# Reading a nanobody interface on a YkuS family protein

The surface covered by this nanobody (VHH) lies across two helices of its target, a YkuS family protein from Proteinivoraceae, and extends onto neighbouring loops and both ends of the chain. It mixes small nonpolar residues, exposed backbone, amides and charged side chains. All structures and binding changes described here come from computation, and none has been measured in the lab.

Target sequence: MRNIVAVEDGLTDVKQALENAGFKTVNLSQNVTNPVAVVVTGMDENFLGMQTVTNEVPVIDCRALTAEQVVEEVQRRIVH

Starting nanobody: EVQLVESGGGLVQAGGSLRLSCVASGIDISDDRLAWYRQPPGNERDWVATIYKENAFYADSVKGRFTVSRDNAKNTLYLQMNSLEPEDTATYYCWDLDYNIWGQGTLVTVSS

Computed backbone of the complex, before any changes:
Amino acid sequence: MRNIVAVEDGLTDVKQALENAGFKTVNLSQNVTNPVAVVVTGMDENFLGMQTVTNEVPVIDCRALTAEQVVEEVQRRIVH
Amino acid sequence: EVQLVESGGGLVQAGGSLRLSCVASGIDISDDRLAWYRQPPGNERDWVATIYKENAFYADSVKGRFTVSRDNAKNTLYLQMNSLEPEDTATYYCWDLDYNIWGQGTLVTVSS
């Protein structure tokens, strides 16, 4: 099941765009095992404590991106 | 046995066109997320395009020039590449994201 993207709450346009690309979305607050990507609205120092996932799962900061650009970045990053 | 096989690559002059095919066997790709990636010489694989149902997505570098499509009756994914540039030179791979299966690649060389 390599199609779940964990998304920060309230990013409705991002969730819809990801679902149009065939991803399933869950809120970041949920207990998600092995998402293919994580989408957030900031990568500040408090987030760095959560970045143990980033070595295996891409984390995308969407603050300067449209919902479509987020989908493109997820596509670019999931190839590892 | 499940496999994806790309074809249609070759040498083409800048400004030219090619159509790549990716034929799937051993699986039905009708509802899968399917993508084209490319690996330029000496570089990592880079995303080109993704298709899911009726929705297609493209990297900025290829928008307006490349078109991804699929023919479910033939179990085949296509990439139509127009207005090719030397920077499009790469080995092109198809990927079924749901099965996590890659093809072996087809080389596209665009000469100036």

Residues are numbered sequentially along each chain, without an antibody numbering scheme.

The nanobody's CDR1 and CDR2 loops cover the target's N20 to F23, with CDR1 also reaching R2 and N3. Its framework lies along the target helix that carries E72, Q75 and R76, and CDR3 meets the target's I78 and V79. Each variant is compared with the parent sequence, the best design up to that point.

## 1. F57L

The binder's F57, in CDR2, rests against the target's N20, A21 and V71. With leucine in its place, predicted affinity is lower, and the nanobody cannot be placed on the target with confidence. Leucine is hydrophobic too, but probably lacks the broad face needed to bridge the two helices. The parent sequence is kept.

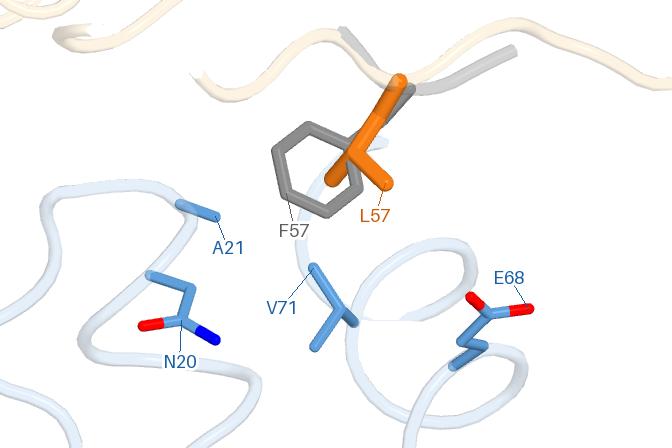
F57L near the target's N20, A21, E68 and V71, with the old side chain gray, the new one orange and target residues blue. In every panel, a dashed line is a polar contact in that particular model; the text goes by what most predictions agree on, which may be fewer bonds.

## 2. Y52M

Y52, also in CDR2, lies against the target's A21 and G22. Methionine here is predicted to diminish binding and yields no reliable complex. Alanine and glycine offer little side chain to grip, so a flat ring may cover them better than a flexible chain does.

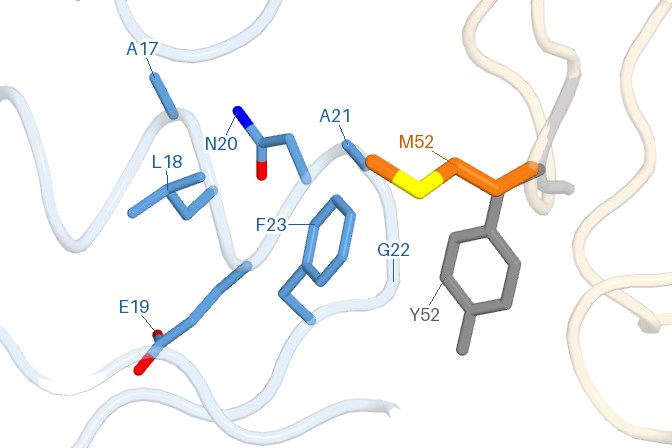
Y52M overlaid on the parent's pose, beside target residues A17 to F23.

## 3. F57M

Methionine now replaces the phenylalanine that spans the target's N20, A21 and V71. Predicted binding is weaker, and the arrangement of the partners is uncertain. Together with leucine, this suggests that hydrophobicity alone is insufficient at position 57.

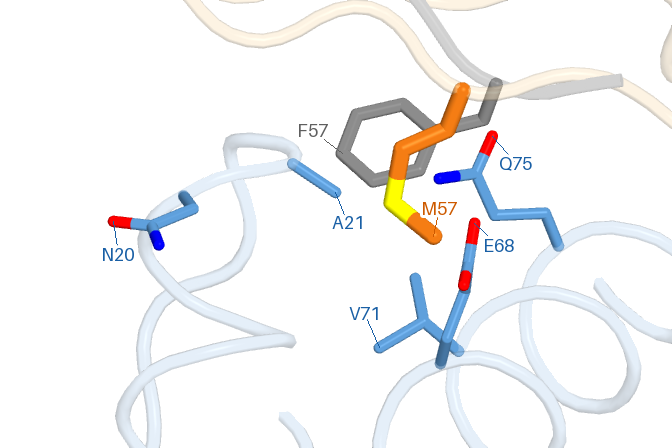
F57M with the target's N20, A21, E68, V71 and Q75.

## 4. T50R

The binder's T50, in CDR2, touches the target's Q75 and forms a hydrogen bond with it. Substituting arginine is expected to reduce affinity, and no dependable pose emerges. A long, charged side chain probably has too little room where threonine sits so close to the helix.

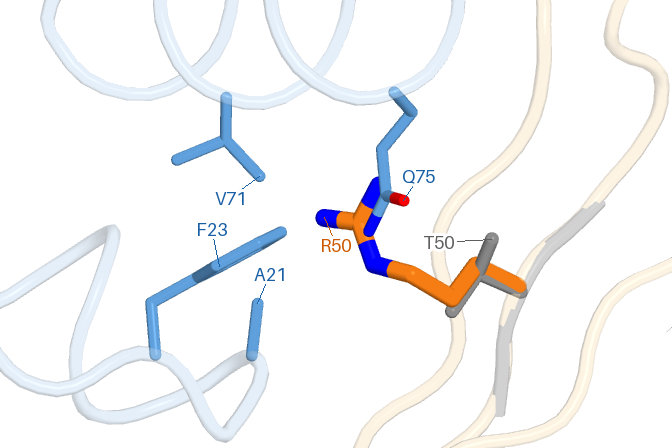
T50R overlaid on the parent's pose, near the target's A21, F23, V71 and Q75.

## 5. R33E

In CDR1, R33 hydrogen-bonds to the backbone of the target's R2 and leans on N3, G22 and F23. The glutamate variant is predicted to bind worse, with no trustworthy placement. One possible reason is that a carboxylate cannot donate a hydrogen bond to the backbone carbonyls in this area.

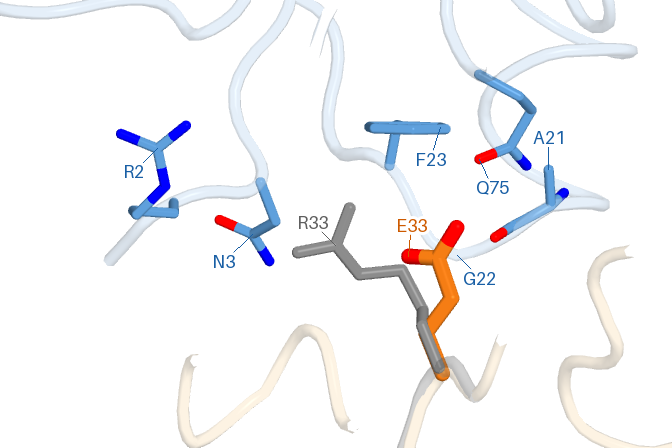
R33E overlaid on the parent's pose, among the target's R2, N3, A21, G22, F23 and Q75.

## 6. N55T

N55, in CDR2, contacts the target's N20 and hydrogen-bonds to its backbone. With threonine, predicted affinity is lower and the binding mode is unresolved. The shorter, branched side chain may fail to reach that backbone, or may alter the turn of the loop.

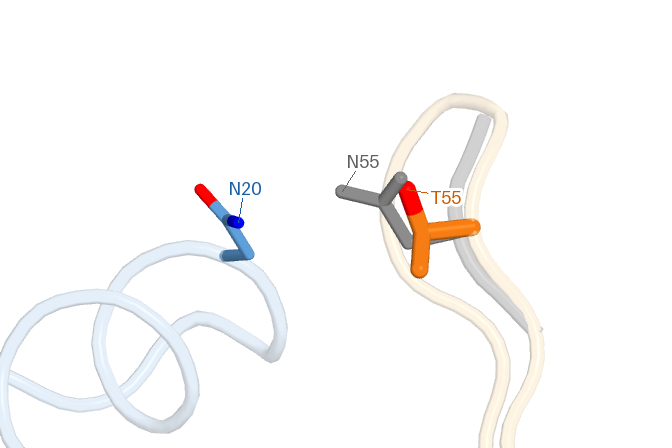
N55T beside the target's N20.

## 7. R33W

Tryptophan takes the place of the arginine that reaches the target's R2, N3, G22 and F23. This substitution is predicted to diminish binding, and the complex cannot be modelled convincingly. The rigid double ring may be too bulky for the site.

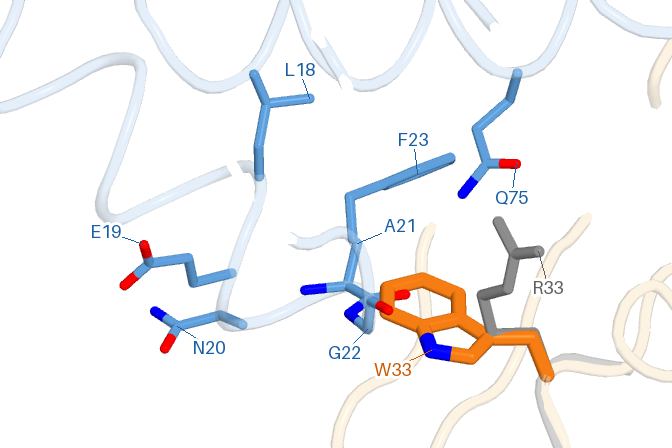
R33W overlaid on the parent's pose, near the target's L18 to F23 and Q75.

## 8. F57G

Glycine removes the whole side chain that covers the target's N20, A21 and V71. Predicted binding is weaker, without a well-defined pose. The substitution presumably leaves that patch uncovered and may also loosen CDR2.

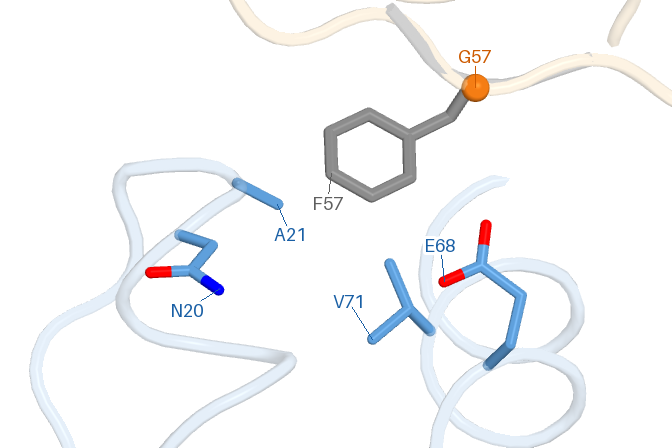
F57G overlaid on the parent's pose, facing the target's N20, A21, E68 and V71.

## 9. N55E and F57M

These CDR2 substitutions replace the asparagine bonded to the backbone of the target's N20 and the ring lying over N20, A21 and V71. The pair is expected to reduce affinity and gives no credible complex. F57M is unfavorable by itself, so the effect of glutamate cannot be separated out. The starting design is still the parent sequence.

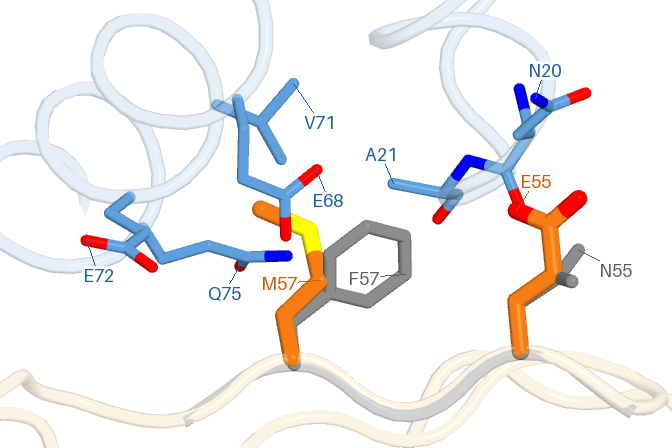
N55E and F57M overlaid on the parent's pose, with the target's N20, A21, E68, V71, E72 and Q75.

## 10. F57Y

Tyrosine adds a hydroxyl to the ring that contacts the target's N20, A21 and V71. Predicted affinity is higher. Y57 stays against A21 and V71 but no longer touches N20. Retaining the ring probably preserves the fit, although the hydroxyl makes no modelled hydrogen bond and the contacts do not explain the gain. This variant becomes the parent sequence.

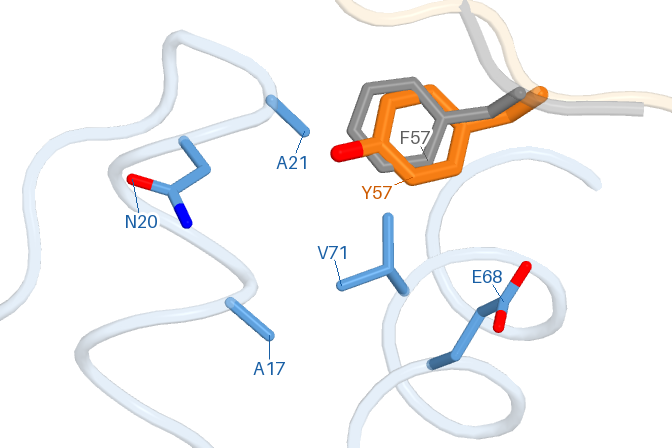
F57Y with the target's A17, N20, A21, E68 and V71.

## 11. Y57A

The binder's Y57, lying over the target's A21 and V71, is cut back to alanine. The variant is predicted to bind far worse, and its position on the target is uncertain. A methyl group probably cannot fill the space a ring occupies, so Y57 stays.

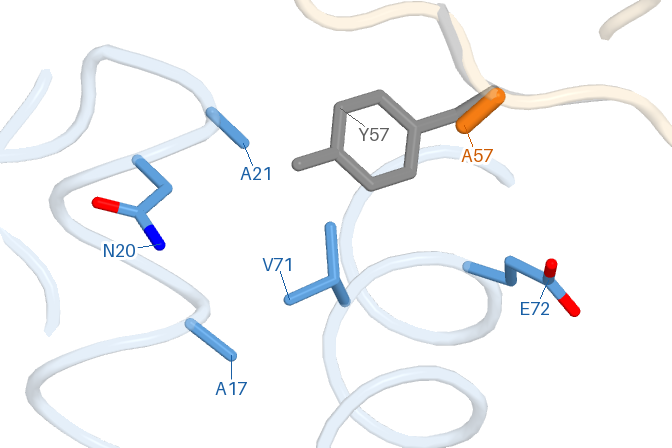
Y57A overlaid on the parent's pose, near the target's A17, N20, A21, V71 and E72.

## 12. R33H and T50S

In the current parent sequence, R33 touches only the target's G22, while T50 contacts Q75 and hydrogen-bonds to it. Histidine and serine together are predicted to boost binding greatly.

H33 lies against the target's G22 and F23 and hydrogen-bonds to both Q75 and the backbone of A21. S50 keeps the bond to Q75. Elsewhere, the binder's R45 gains contact with the target's V79, W95 meets R2, and L97 forms a backbone-to-backbone hydrogen bond with R2.

The compact histidine appears to link two parts of the target surface, and serine may give it room. Neither substitution is tested alone, so the credit belongs to the pair. Both are carried forward.

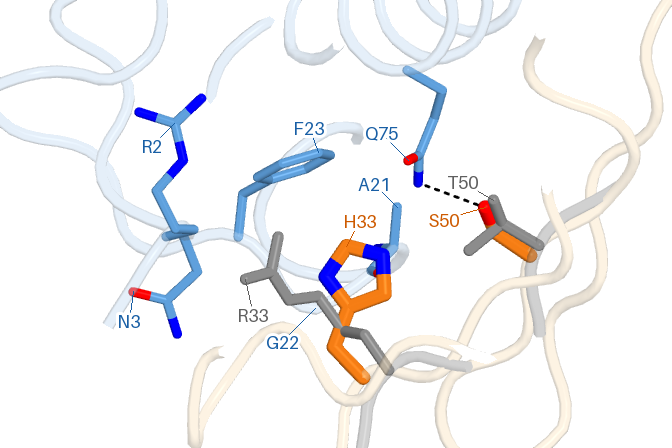
R33H and T50S with the target's R2, N3, A21, G22, F23 and Q75.

## 13. L97W

L97, in CDR3, uses its backbone to hydrogen-bond with the backbone of the target's R2. With tryptophan, predicted affinity is about the same.

W97 spreads over the target's R2, N3, F23, I78 and H80, but the backbone bond is gone. The binder's H33 gains contact with A21 and loses its bond to Q75. The framework residue Y37 leaves V79 and the Q75 backbone to touch and hydrogen-bond with H80. The added surface seems to be offset by the lost interactions, and the parent sequence keeps L97.

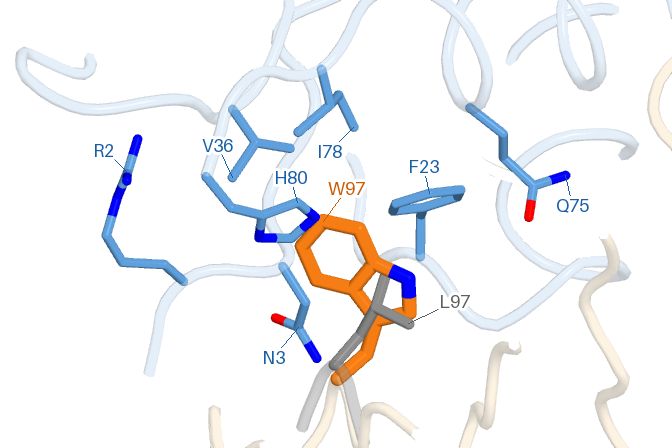
L97W among the target's R2, N3, F23, V36, Q75, I78 and H80.

## 14. Y57L and D98Y

The binder's Y57 covers the target's A21 and V71, and D98, in CDR3, hydrogen-bonds to N3. With both replaced, predicted binding is much weaker and no reliable pose is found. The earlier leucine variant makes loss of the ring at 57 a likely contributor, while the part played by D98Y is unknown. Neither substitution is kept.

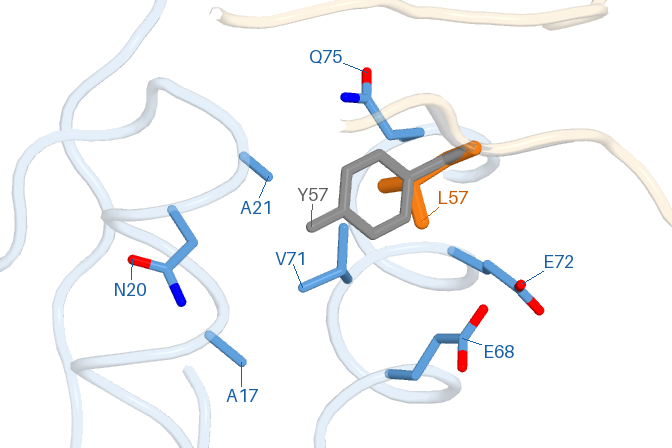
The Y57L substitution overlaid on the parent's pose, with the target's A17, N20, A21, E68, V71, E72 and Q75.

## 15. Y52F

Phenylalanine removes the hydroxyl from the CDR2 ring lying against the target's A21 and G22. Predicted binding is essentially unchanged, and F52 touches the same residues. Set beside the methionine variant, this suggests that the ring matters and the hydroxyl is dispensable. The parent sequence retains Y52.

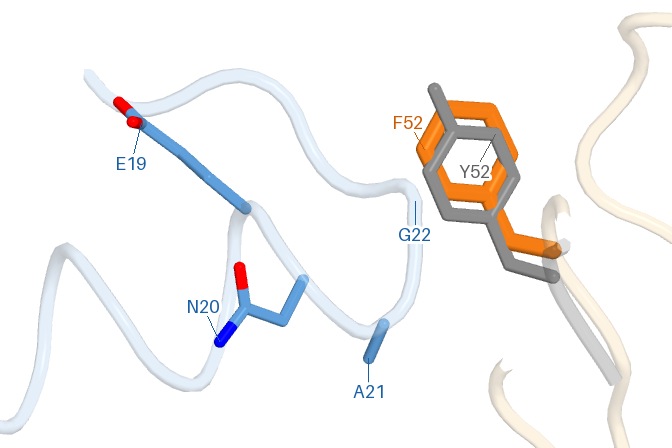
Y52F beside the target's E19, N20, A21 and G22.

## 16. W95L

W95, in CDR3, contacts the target's R2, I78 and V79. Replacing it with leucine is expected to enhance affinity.

L95 only grazes V79, but its neighbours change partners. The binder's L97 exchanges its bond with R2 for a backbone hydrogen bond to N3. D98 gives up its bond to N3, settles against M1 and pairs with it backbone to backbone. R45 loses contact with V79.

Removing bulk may let CDR3 lie more comfortably along the target's N-terminus, which would make the benefit indirect. W95L joins the parent sequence.

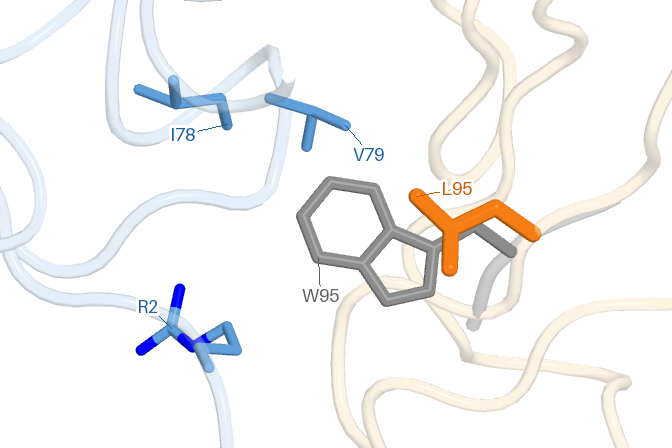
W95L with the target's R2, I78 and V79.

## 17. Y52N

Asparagine replaces the tyrosine covering the target's A21 and G22. Predicted affinity is far lower, and the complex is poorly defined. A small polar amide probably cannot supply the flat surface that tyrosine and phenylalanine share. The substitution is not kept.

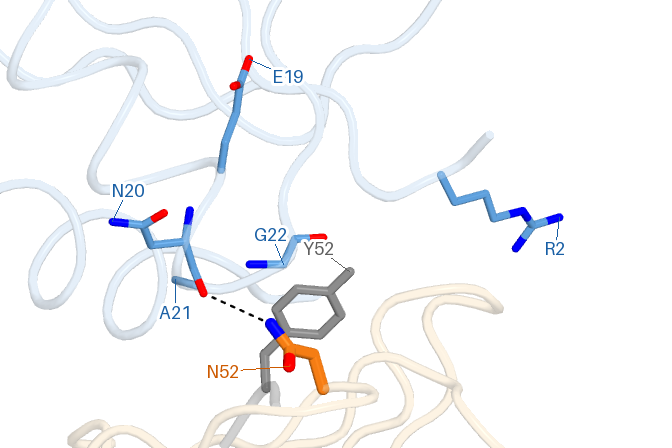
Y52N overlaid on the parent's pose, near the target's R2 and E19 to G22.

## What the target asks of a binder

The best design comes from variant 16 and carries R33H, T50S, F57Y and W95L. It is predicted to bind far better than the starting nanobody, and its interface is modelled with confidence.

Final nanobody: EVQLVESGGGLVQAGGSLRLSCVASGIDISDDHLAWYRQPPGNERDWVASIYKENAYYADSVKGRFTVSRDNAKNTLYLQMNSLEPEDTATYYCLDLDYNIWGQGTLVTVSS

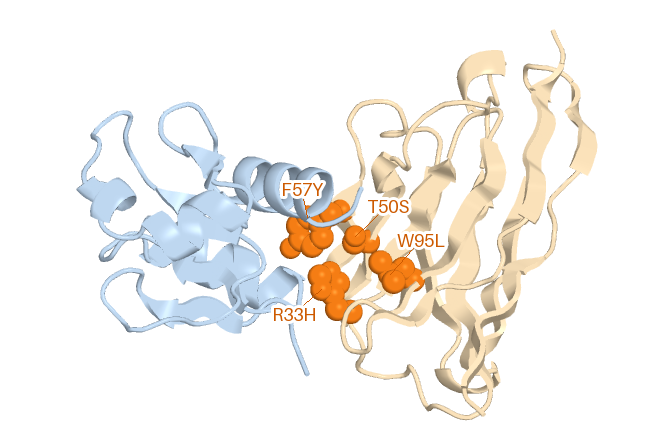
The whole final complex, with the target pale blue, the binder pale orange and side chains that differ from the start as orange spheres.

The predictions favor aromatic rings at binder positions 52 and 57. Tyrosine or phenylalanine serves at 52, over the target's A21 and G22. Tyrosine is preferred at 57, where it finally contacts A21, E68 and V71. Beside them, asparagine at 55 bonds to the target's N20 backbone and fares better than threonine.

Around the target's Q75, the predictions favor compact hydrogen-bonding side chains, namely histidine at 33 paired with serine at 50. In CDR3 they favor leucine over tryptophan at 95, with the backbones of 97 and 98 bonding to the target's N3 and M1.

The framework supplies the rest, although these positions are never varied. The binder's W47 covers the target's E72, Q75 and R76, Y37 bonds to the Q75 backbone, and Y37 and W102 touch V79. K63 forms a salt bridge with E72, which also lies close to the like-charged D60 of the binder.

The predictions argue against nonaromatic residues at 52 or 57, arginine at 50, and glutamate or tryptophan at 33. They also give no reason to add bulk merely to touch more of the target, since tryptophan at 97 covers more surface with no gain in predicted affinity.